# Shaping a minibinder for a GntR family regulator

The target was a GntR family transcriptional regulator from Anaerotruncus, possibly a single domain of it: MAEATIKSRVYNAVWNDIIDGAYDWNYVFNEKSLVEKYGVSKSPVRDALLELCKDNVLRSIPRYGYEIVRIPEKQLREMIDMRVLIETASLRQCFSSLGHAEFDTLREYNLRSRLLLLDKSSTARDLWDDNMQFHRRLYSFSNNEFGMTILDRCMQMQTMAYVQLYRFTQDTHKIMTSTSHERIEQLIVDGDCEGAIRALQNDIRSIRAAQNAKEEGFDCVPWS

The starting design was a 63-residue minibinder: MKIRFTAEDLKILARLVRRYGYRDSRDYRFLLSTANSSDPRPEDLEEAVKIARRAILRRRRRR

Modelled complex:
């Protein structure tokens, strides 16, 4: 297996372990323990750790190891604002070119989302990933590859912030807000650009609303 | 169990089962038969949803 592929595997394994709660937030990573854990050579482990630092997932502590980056609430609000800006601009830019292929894609995706919501075994992580994949799929219709990389970075950091709240709230269903992805779909199919933009903006901001309600002791509403 | 799928939704799910599903065409046919029924039994609707969940969602979620 090529070292680049091994690096990607280590990167993703560490990332998934972090967001799945395998580590306390004060845990310190080092190369040796990861080499042992994954049974791989030192070079791809170091490269993965450096990449995680570049992506602001980990921070290097000289001579000590790597710690998990904490995302302050202000930065979460900034990421949400950025997502609103780029996702609504993307939809507006491509709106008039959306046709039956895009409509079918949205329908199929939202039916998959409905199946997830009805599945009692679905975790908060499953619902979160599904929400992010809807937004990513919608963004893809503009064919802006560079914008997609920016969106992916915003979503990665927002996922870090969500997981940090998850560990402190103990009720992941209350963190998930109601989503109107099917309403966004219907507005797009109806040709209502401004309605779709407004629904999309409200959907992206709903994560922030649940966050604020938790801090104030008010539960904004999980669905069902 | 609250089931909120229309006949058209089940037809779309049948298409997805065929596209993403394993090589068992009986799942596809069951969903389509249920979708085309004028008065499907509740247990058939529940089974259709179970089949769609297994075939379409894949087993990538954490436990």

The site was a helical stretch of the target, where Leu111 and Leu115 through Leu118 lay among the charged Arg107, Glu108, Arg112 and Arg114, followed by a loop bearing Asp119. The binder met it with helices 1 and 3 and its terminal loops. All structures and outcomes here were computed, and none was measured in an experiment.

## Candidate 1

The variant with leucine 16 to tyrosine, arginine 19 to lysine, arginine 53 to tryptophan and arginine 62 to lysine was predicted to bind far less tightly than the start. Leu16 and Arg19 had engaged target Glu108, and Arg53 had rested on target Leu115 and Asp119. Larger rings may have crowded the interface, but no reliable complex emerged to show this.

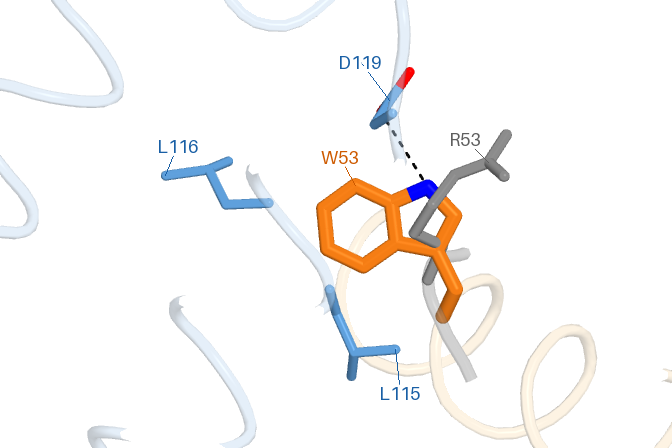
Arginine 53 to tryptophan near target Leu115 and Asp119, with the old side chain gray, the new one orange and target residues blue. Dashes in these pictures mark polar contacts in a single prediction; the discussion ignores those that don't recur across predictions.

## Candidate 2

The sequence containing arginine 15 to histidine, leucine 16 to glutamate, isoleucine 56 to glutamine and arginine 60 to phenylalanine bound much more loosely in the prediction. Its placement was uncertain. Glu16 would have faced the like-charged target Glu108, Gln56 put a polar group where isoleucine had covered target Leu115, and Phe60 could not keep arginine's hydrogen bond to target Gln133. Any of these might have contributed.

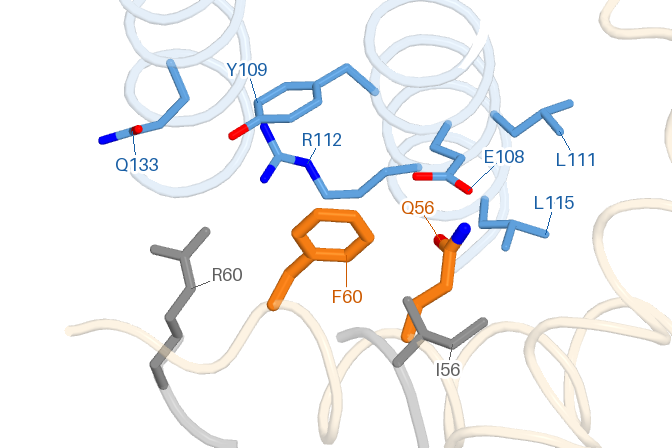
Isoleucine 56 to glutamine and arginine 60 to phenylalanine, with target Arg112, Leu115 and Gln133.

## Candidate 3

Once arginine 4 to leucine, arginine 19 to leucine, tyrosine 20 to serine and arginine 61 to lysine were made, the predicted interaction stayed about as strong. The binder shifted, and positions 19 and 61 lost their salt bridges to target Glu108 and Asp119, suggesting that neither was essential. Position 4 kept its hydrogen bond to target Arg114, which ran through the backbone. The starting design was retained.

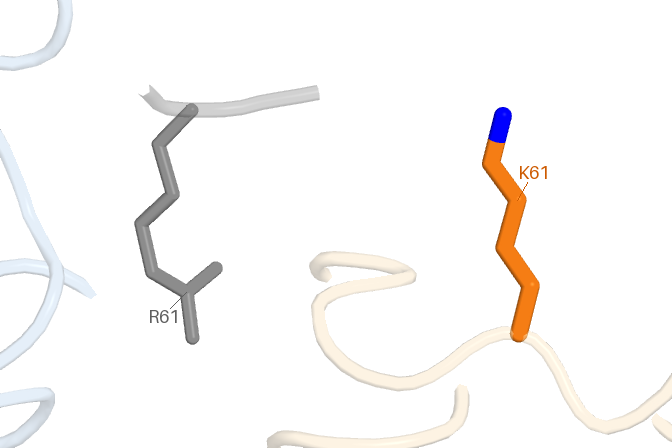
Arginine 61 to lysine, with the old binder laid onto the new pose and no target residue close enough to draw.

## Candidate 4

With arginine 4 to threonine, serine 38 to proline and arginine 53 to lysine, modelled binding was stronger. Lys53 kept a positive charge beside target Asp119, still touched Leu115 and added Leu118. Thr4 preserved the backbone hydrogen bond, and Pro38 made no lasting contact. The extra packing may have helped, though no substitution was tested alone. This became the best design so far.

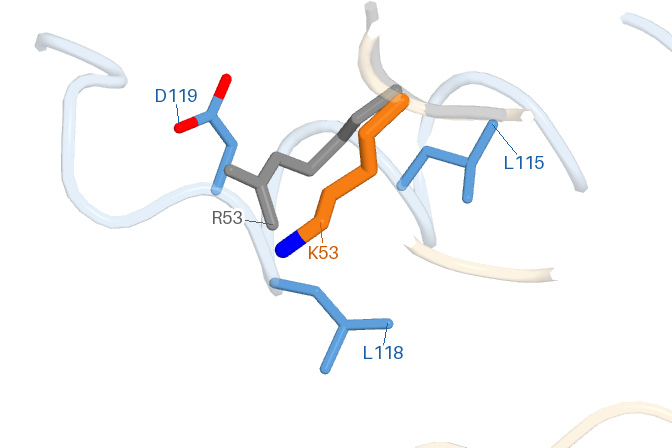
Arginine 53 to lysine beside target Leu115, Leu118 and Asp119.

## Candidate 5

The binder was changed by leucine 16 to methionine, and predicted binding improved. Both side chains lay against target Glu108 from helix 1, while binder Ile12 lost its contact with that residue. Flexible, unbranched methionine may have fitted the glutamate's carbon chain better, although the contacts alone did not explain the gain. Met16 was carried forward.

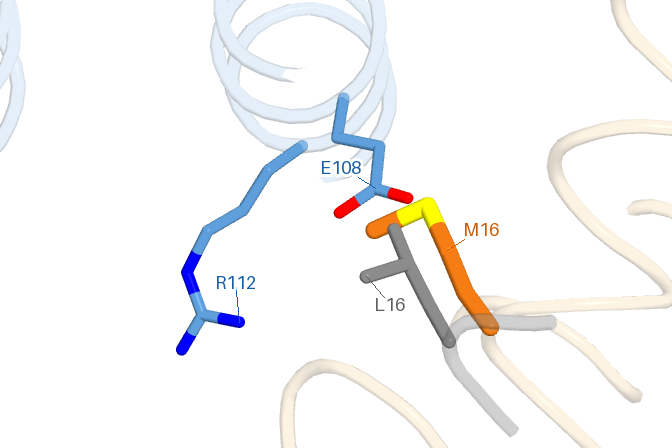
Leucine 16 to methionine near target Glu108 and Arg112.

## Candidate 6

The variant with threonine 4 to tryptophan, methionine 16 to arginine, isoleucine 56 to tyrosine and arginine 60 to glutamate was expected to bind far less tightly than the best design so far. No dependable arrangement was found. Arg16 could in principle have paired with target Glu108, while Tyr56 may have been too large for isoleucine's place against target Arg112 and Leu115.

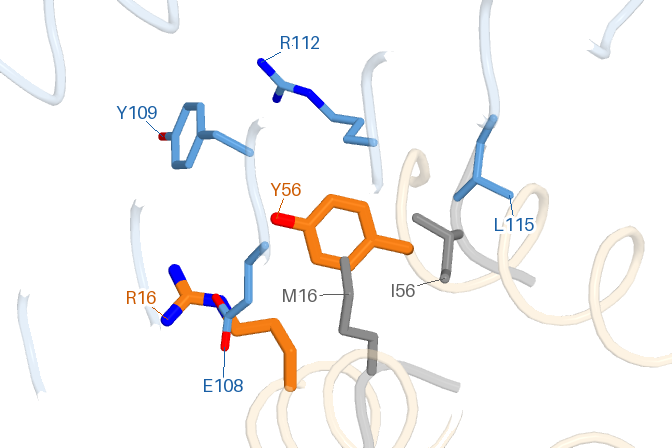
Isoleucine 56 to tyrosine and methionine 16 to arginine, with target Glu108, Arg112 and Leu115.

## Candidate 7

The sequence containing phenylalanine 5 to leucine, leucine 13 to proline and arginine 61 to glutamate bound much more loosely in the model. It had no settled position. Phe5 had spanned target Leu111, Arg114, Leu115 and Leu118, a surface leucine would probably cover less fully. Proline may also have distorted helix 1 where Leu13 had met target Leu111.

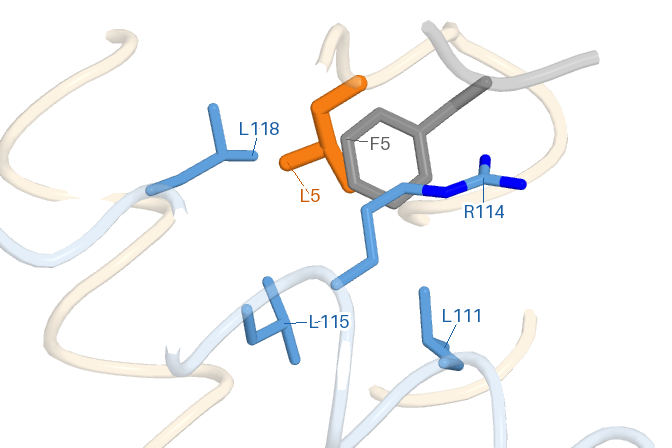
Phenylalanine 5 to leucine among target Leu111, Arg114, Leu115 and Leu118.

## Candidate 8

Once arginine 18 to alanine was made, the computed interaction was essentially preserved. Neither side chain at this helix 1 position consistently reached the target, which probably explained the tolerance. Binder Arg60 gained a contact with target Asp130 to no evident benefit, and the substitution was not kept.

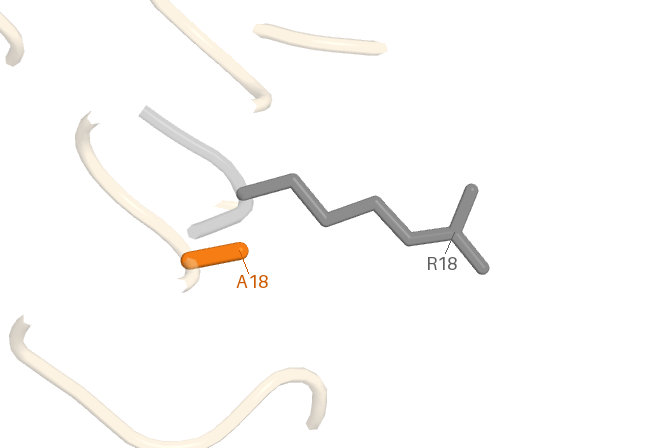
Arginine 18 to alanine, with no target residue near enough to draw.

## Candidate 9

For alanine 52 to aspartate, predicted binding was far weaker than that of the best design so far. Ala52, in helix 3, had sat against target Leu115, and the variant could not be placed reliably. This single substitution suggested that a larger, charged group was costly beside the leucine, where it would have to shed water without gaining a partner.

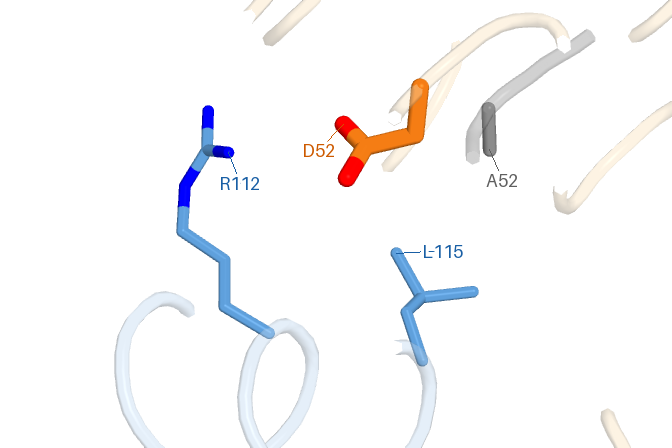
Alanine 52 to aspartate near target Arg112 and Leu115.

## Candidate 10

The binder was changed by phenylalanine 5 to leucine, methionine 16 to tyrosine, lysine 53 to tyrosine and isoleucine 56 to glutamate, and predicted binding was severely impaired. No credible complex formed in the model. Three of the replaced residues, Phe5, Lys53 and Ile56, had touched target Leu115, so disrupted packing around it was a plausible cause.

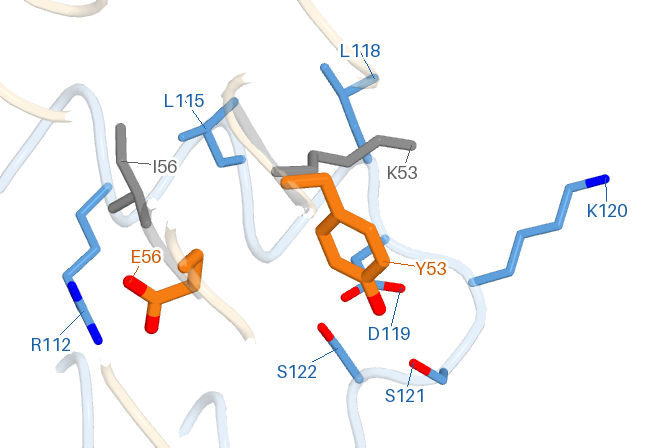
Lysine 53 to tyrosine and isoleucine 56 to glutamate, laid onto the earlier pose, with target Arg112, Leu115 and Asp119.

## Candidate 11

The variant with phenylalanine 5 to threonine, leucine 13 to valine, lysine 53 to tyrosine and arginine 61 to histidine was predicted to bind far less tightly. Its position was unresolved. Thr5 and Val13 offered less hydrophobic surface to target Leu111, and Tyr53 removed the positive charge near target Asp119. Their effects could not be separated.

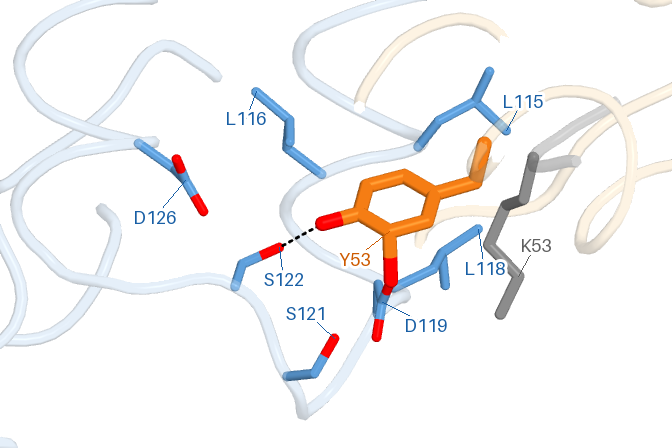
Lysine 53 to tyrosine near target Leu115, Leu118 and Asp119.

## Candidate 12

The sequence containing isoleucine 12 to valine, serine 33 to alanine, asparagine 36 to tyrosine and arginine 58 to histidine bound more tightly in the prediction. Val12 kept isoleucine's contacts with target Arg107 and Leu111, and the other three stayed off the interface. Binder Phe5, Ala52 and Ile56 lost contact with target Leu118, Leu115 and Arg112, respectively, so the contacts left the gain unexplained. All four substitutions were carried forward.

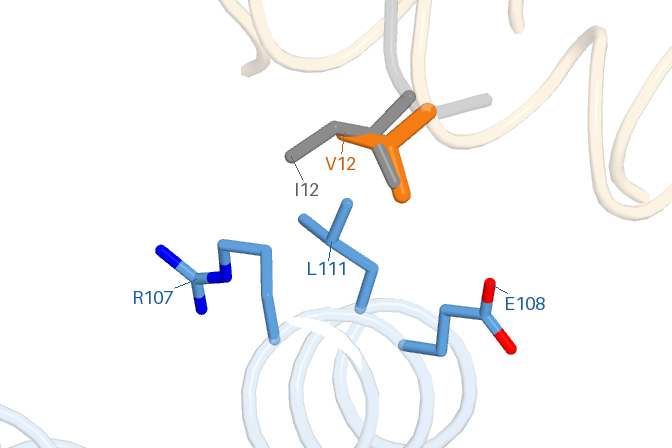
Isoleucine 12 to valine beside target Arg107, Glu108 and Leu111.

## Candidate 13

Once aspartate 9 to leucine was made, the predicted interaction was badly undermined. Asp9, in helix 1, had touched target Leu111 and formed a salt bridge with Arg114. Leucine could supply packing but no charge, and the binder no longer docked convincingly. The salt bridge therefore probably helped to anchor it.

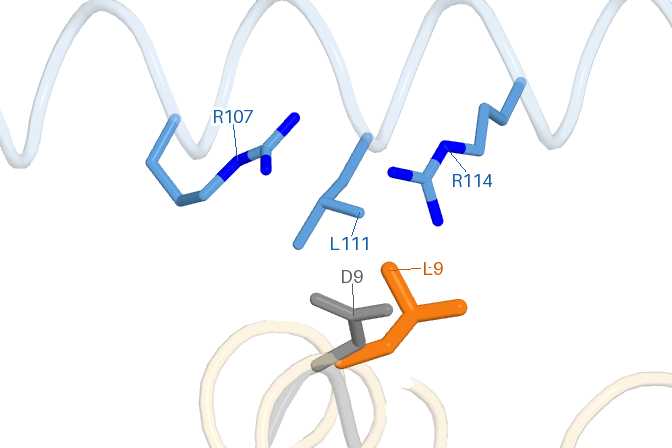
Aspartate 9 to leucine, laid onto the earlier pose, with target Arg107, Leu111 and Arg114.

## Candidate 14

With alanine 7 to proline, arginine 18 to alanine and aspartate 27 to glutamate, modelled binding was on par with that of the best design so far. None of these positions held the target before or after, consistent with the neutral result. Binder Ile56 regained contact with target Arg112, but the substitutions were not kept.

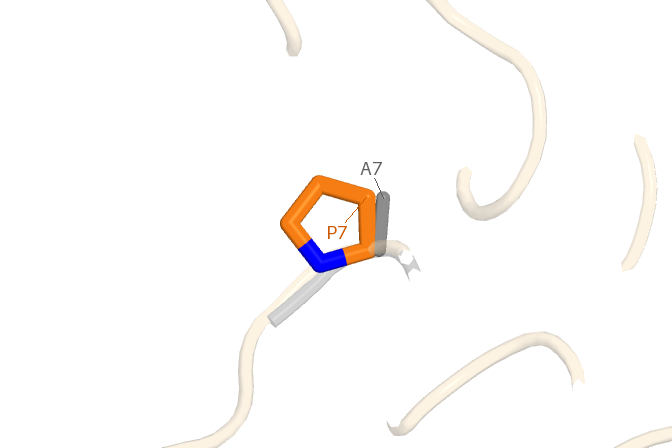
Alanine 7 to proline, with no target residue within drawing range.

## Candidate 15

The binder was changed by isoleucine 3 to leucine, arginine 19 to alanine and tyrosine 20 to phenylalanine, and predicted binding weakened. Leu3 lost isoleucine's packing against target Arg114, Leu117 and Leu118, Ala19 lost the salt bridge to Glu108, and binder Lys53 left Leu115. New contacts from binder Phe5 and Asp9 did not compensate. Since candidate 3 had tolerated losing Arg19, position 3 was the likelier cause, though it was not isolated.

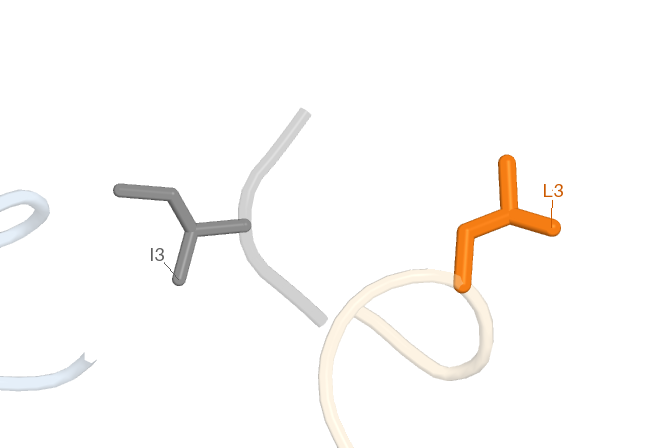
Isoleucine 3 to leucine, with the old binder laid onto the new pose and no target residue close enough to draw.

## Candidate 16

The variant with threonine 4 to tyrosine, methionine 16 to lysine, arginine 19 to glutamine and lysine 53 to asparagine was expected to bind far less tightly. Lys16 took over the salt bridge to target Glu108 from position 19, and Tyr4 kept the backbone hydrogen bond. Asn53 and binder His58 hydrogen-bonded to target Asp119, but the shorter asparagine no longer reached Leu115. The new polar contacts apparently could not make up for what was lost.

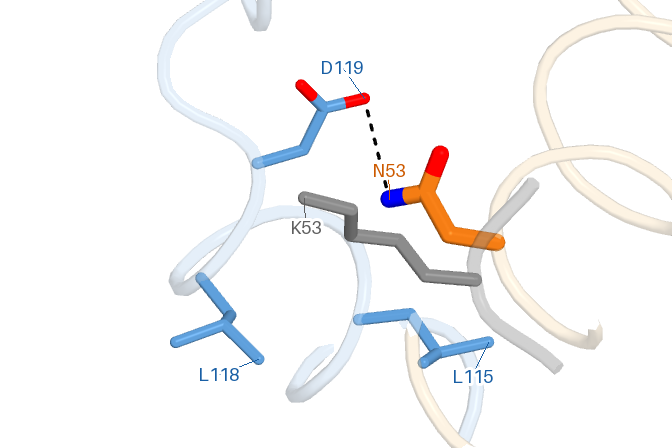
Lysine 53 to asparagine near target Leu115, Leu118 and Asp119.

## What this target wants

The best design overall was candidate 12, which included the substitutions of candidates 4 and 5 and was predicted to bind far more tightly than the start: MKITFTAEDLKVLARMVRRYGYRDSRDYRFLLATAYSPDPRPEDLEEAVKIAKRAILHRRRRR

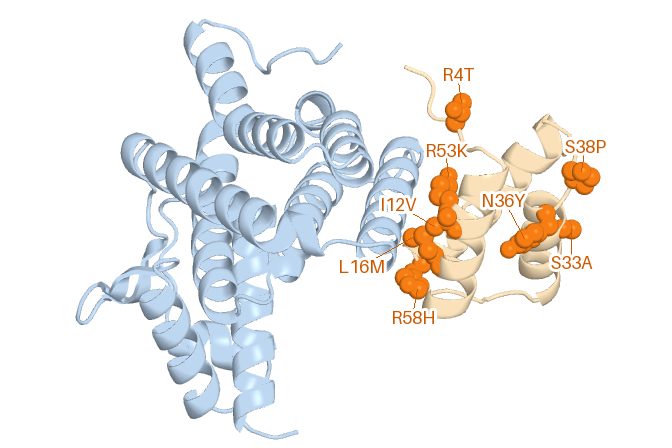
The final complex, with the target pale blue, the binder pale orange and side chains that differ from the start shown as orange spheres.

The predictions favored hydrophobic cover for the target's leucines: binder Phe5, Val12 and Leu13 on Leu111, Phe5, Ile56 and Leu57 on Leu115, and Ile3 on Leu117 and Leu118. Around this core they favored aspartate at position 9 for target Arg114, methionine at 16 against Glu108, and a long, positive side chain at 53 spanning Leu115 and Asp119. Position 4 bonded through its backbone and accepted several side chains, while Arg18 was dispensable.

The clearest things to avoid were aspartate at 52 and leucine in place of Asp9, each of which alone sharply weakened predicted binding. Smaller residues at 5 and 13, aromatic rings at 16, 53 or 56, charges at 16 and polar groups at 56 also appeared unfavorable, although these were seen only in combinations.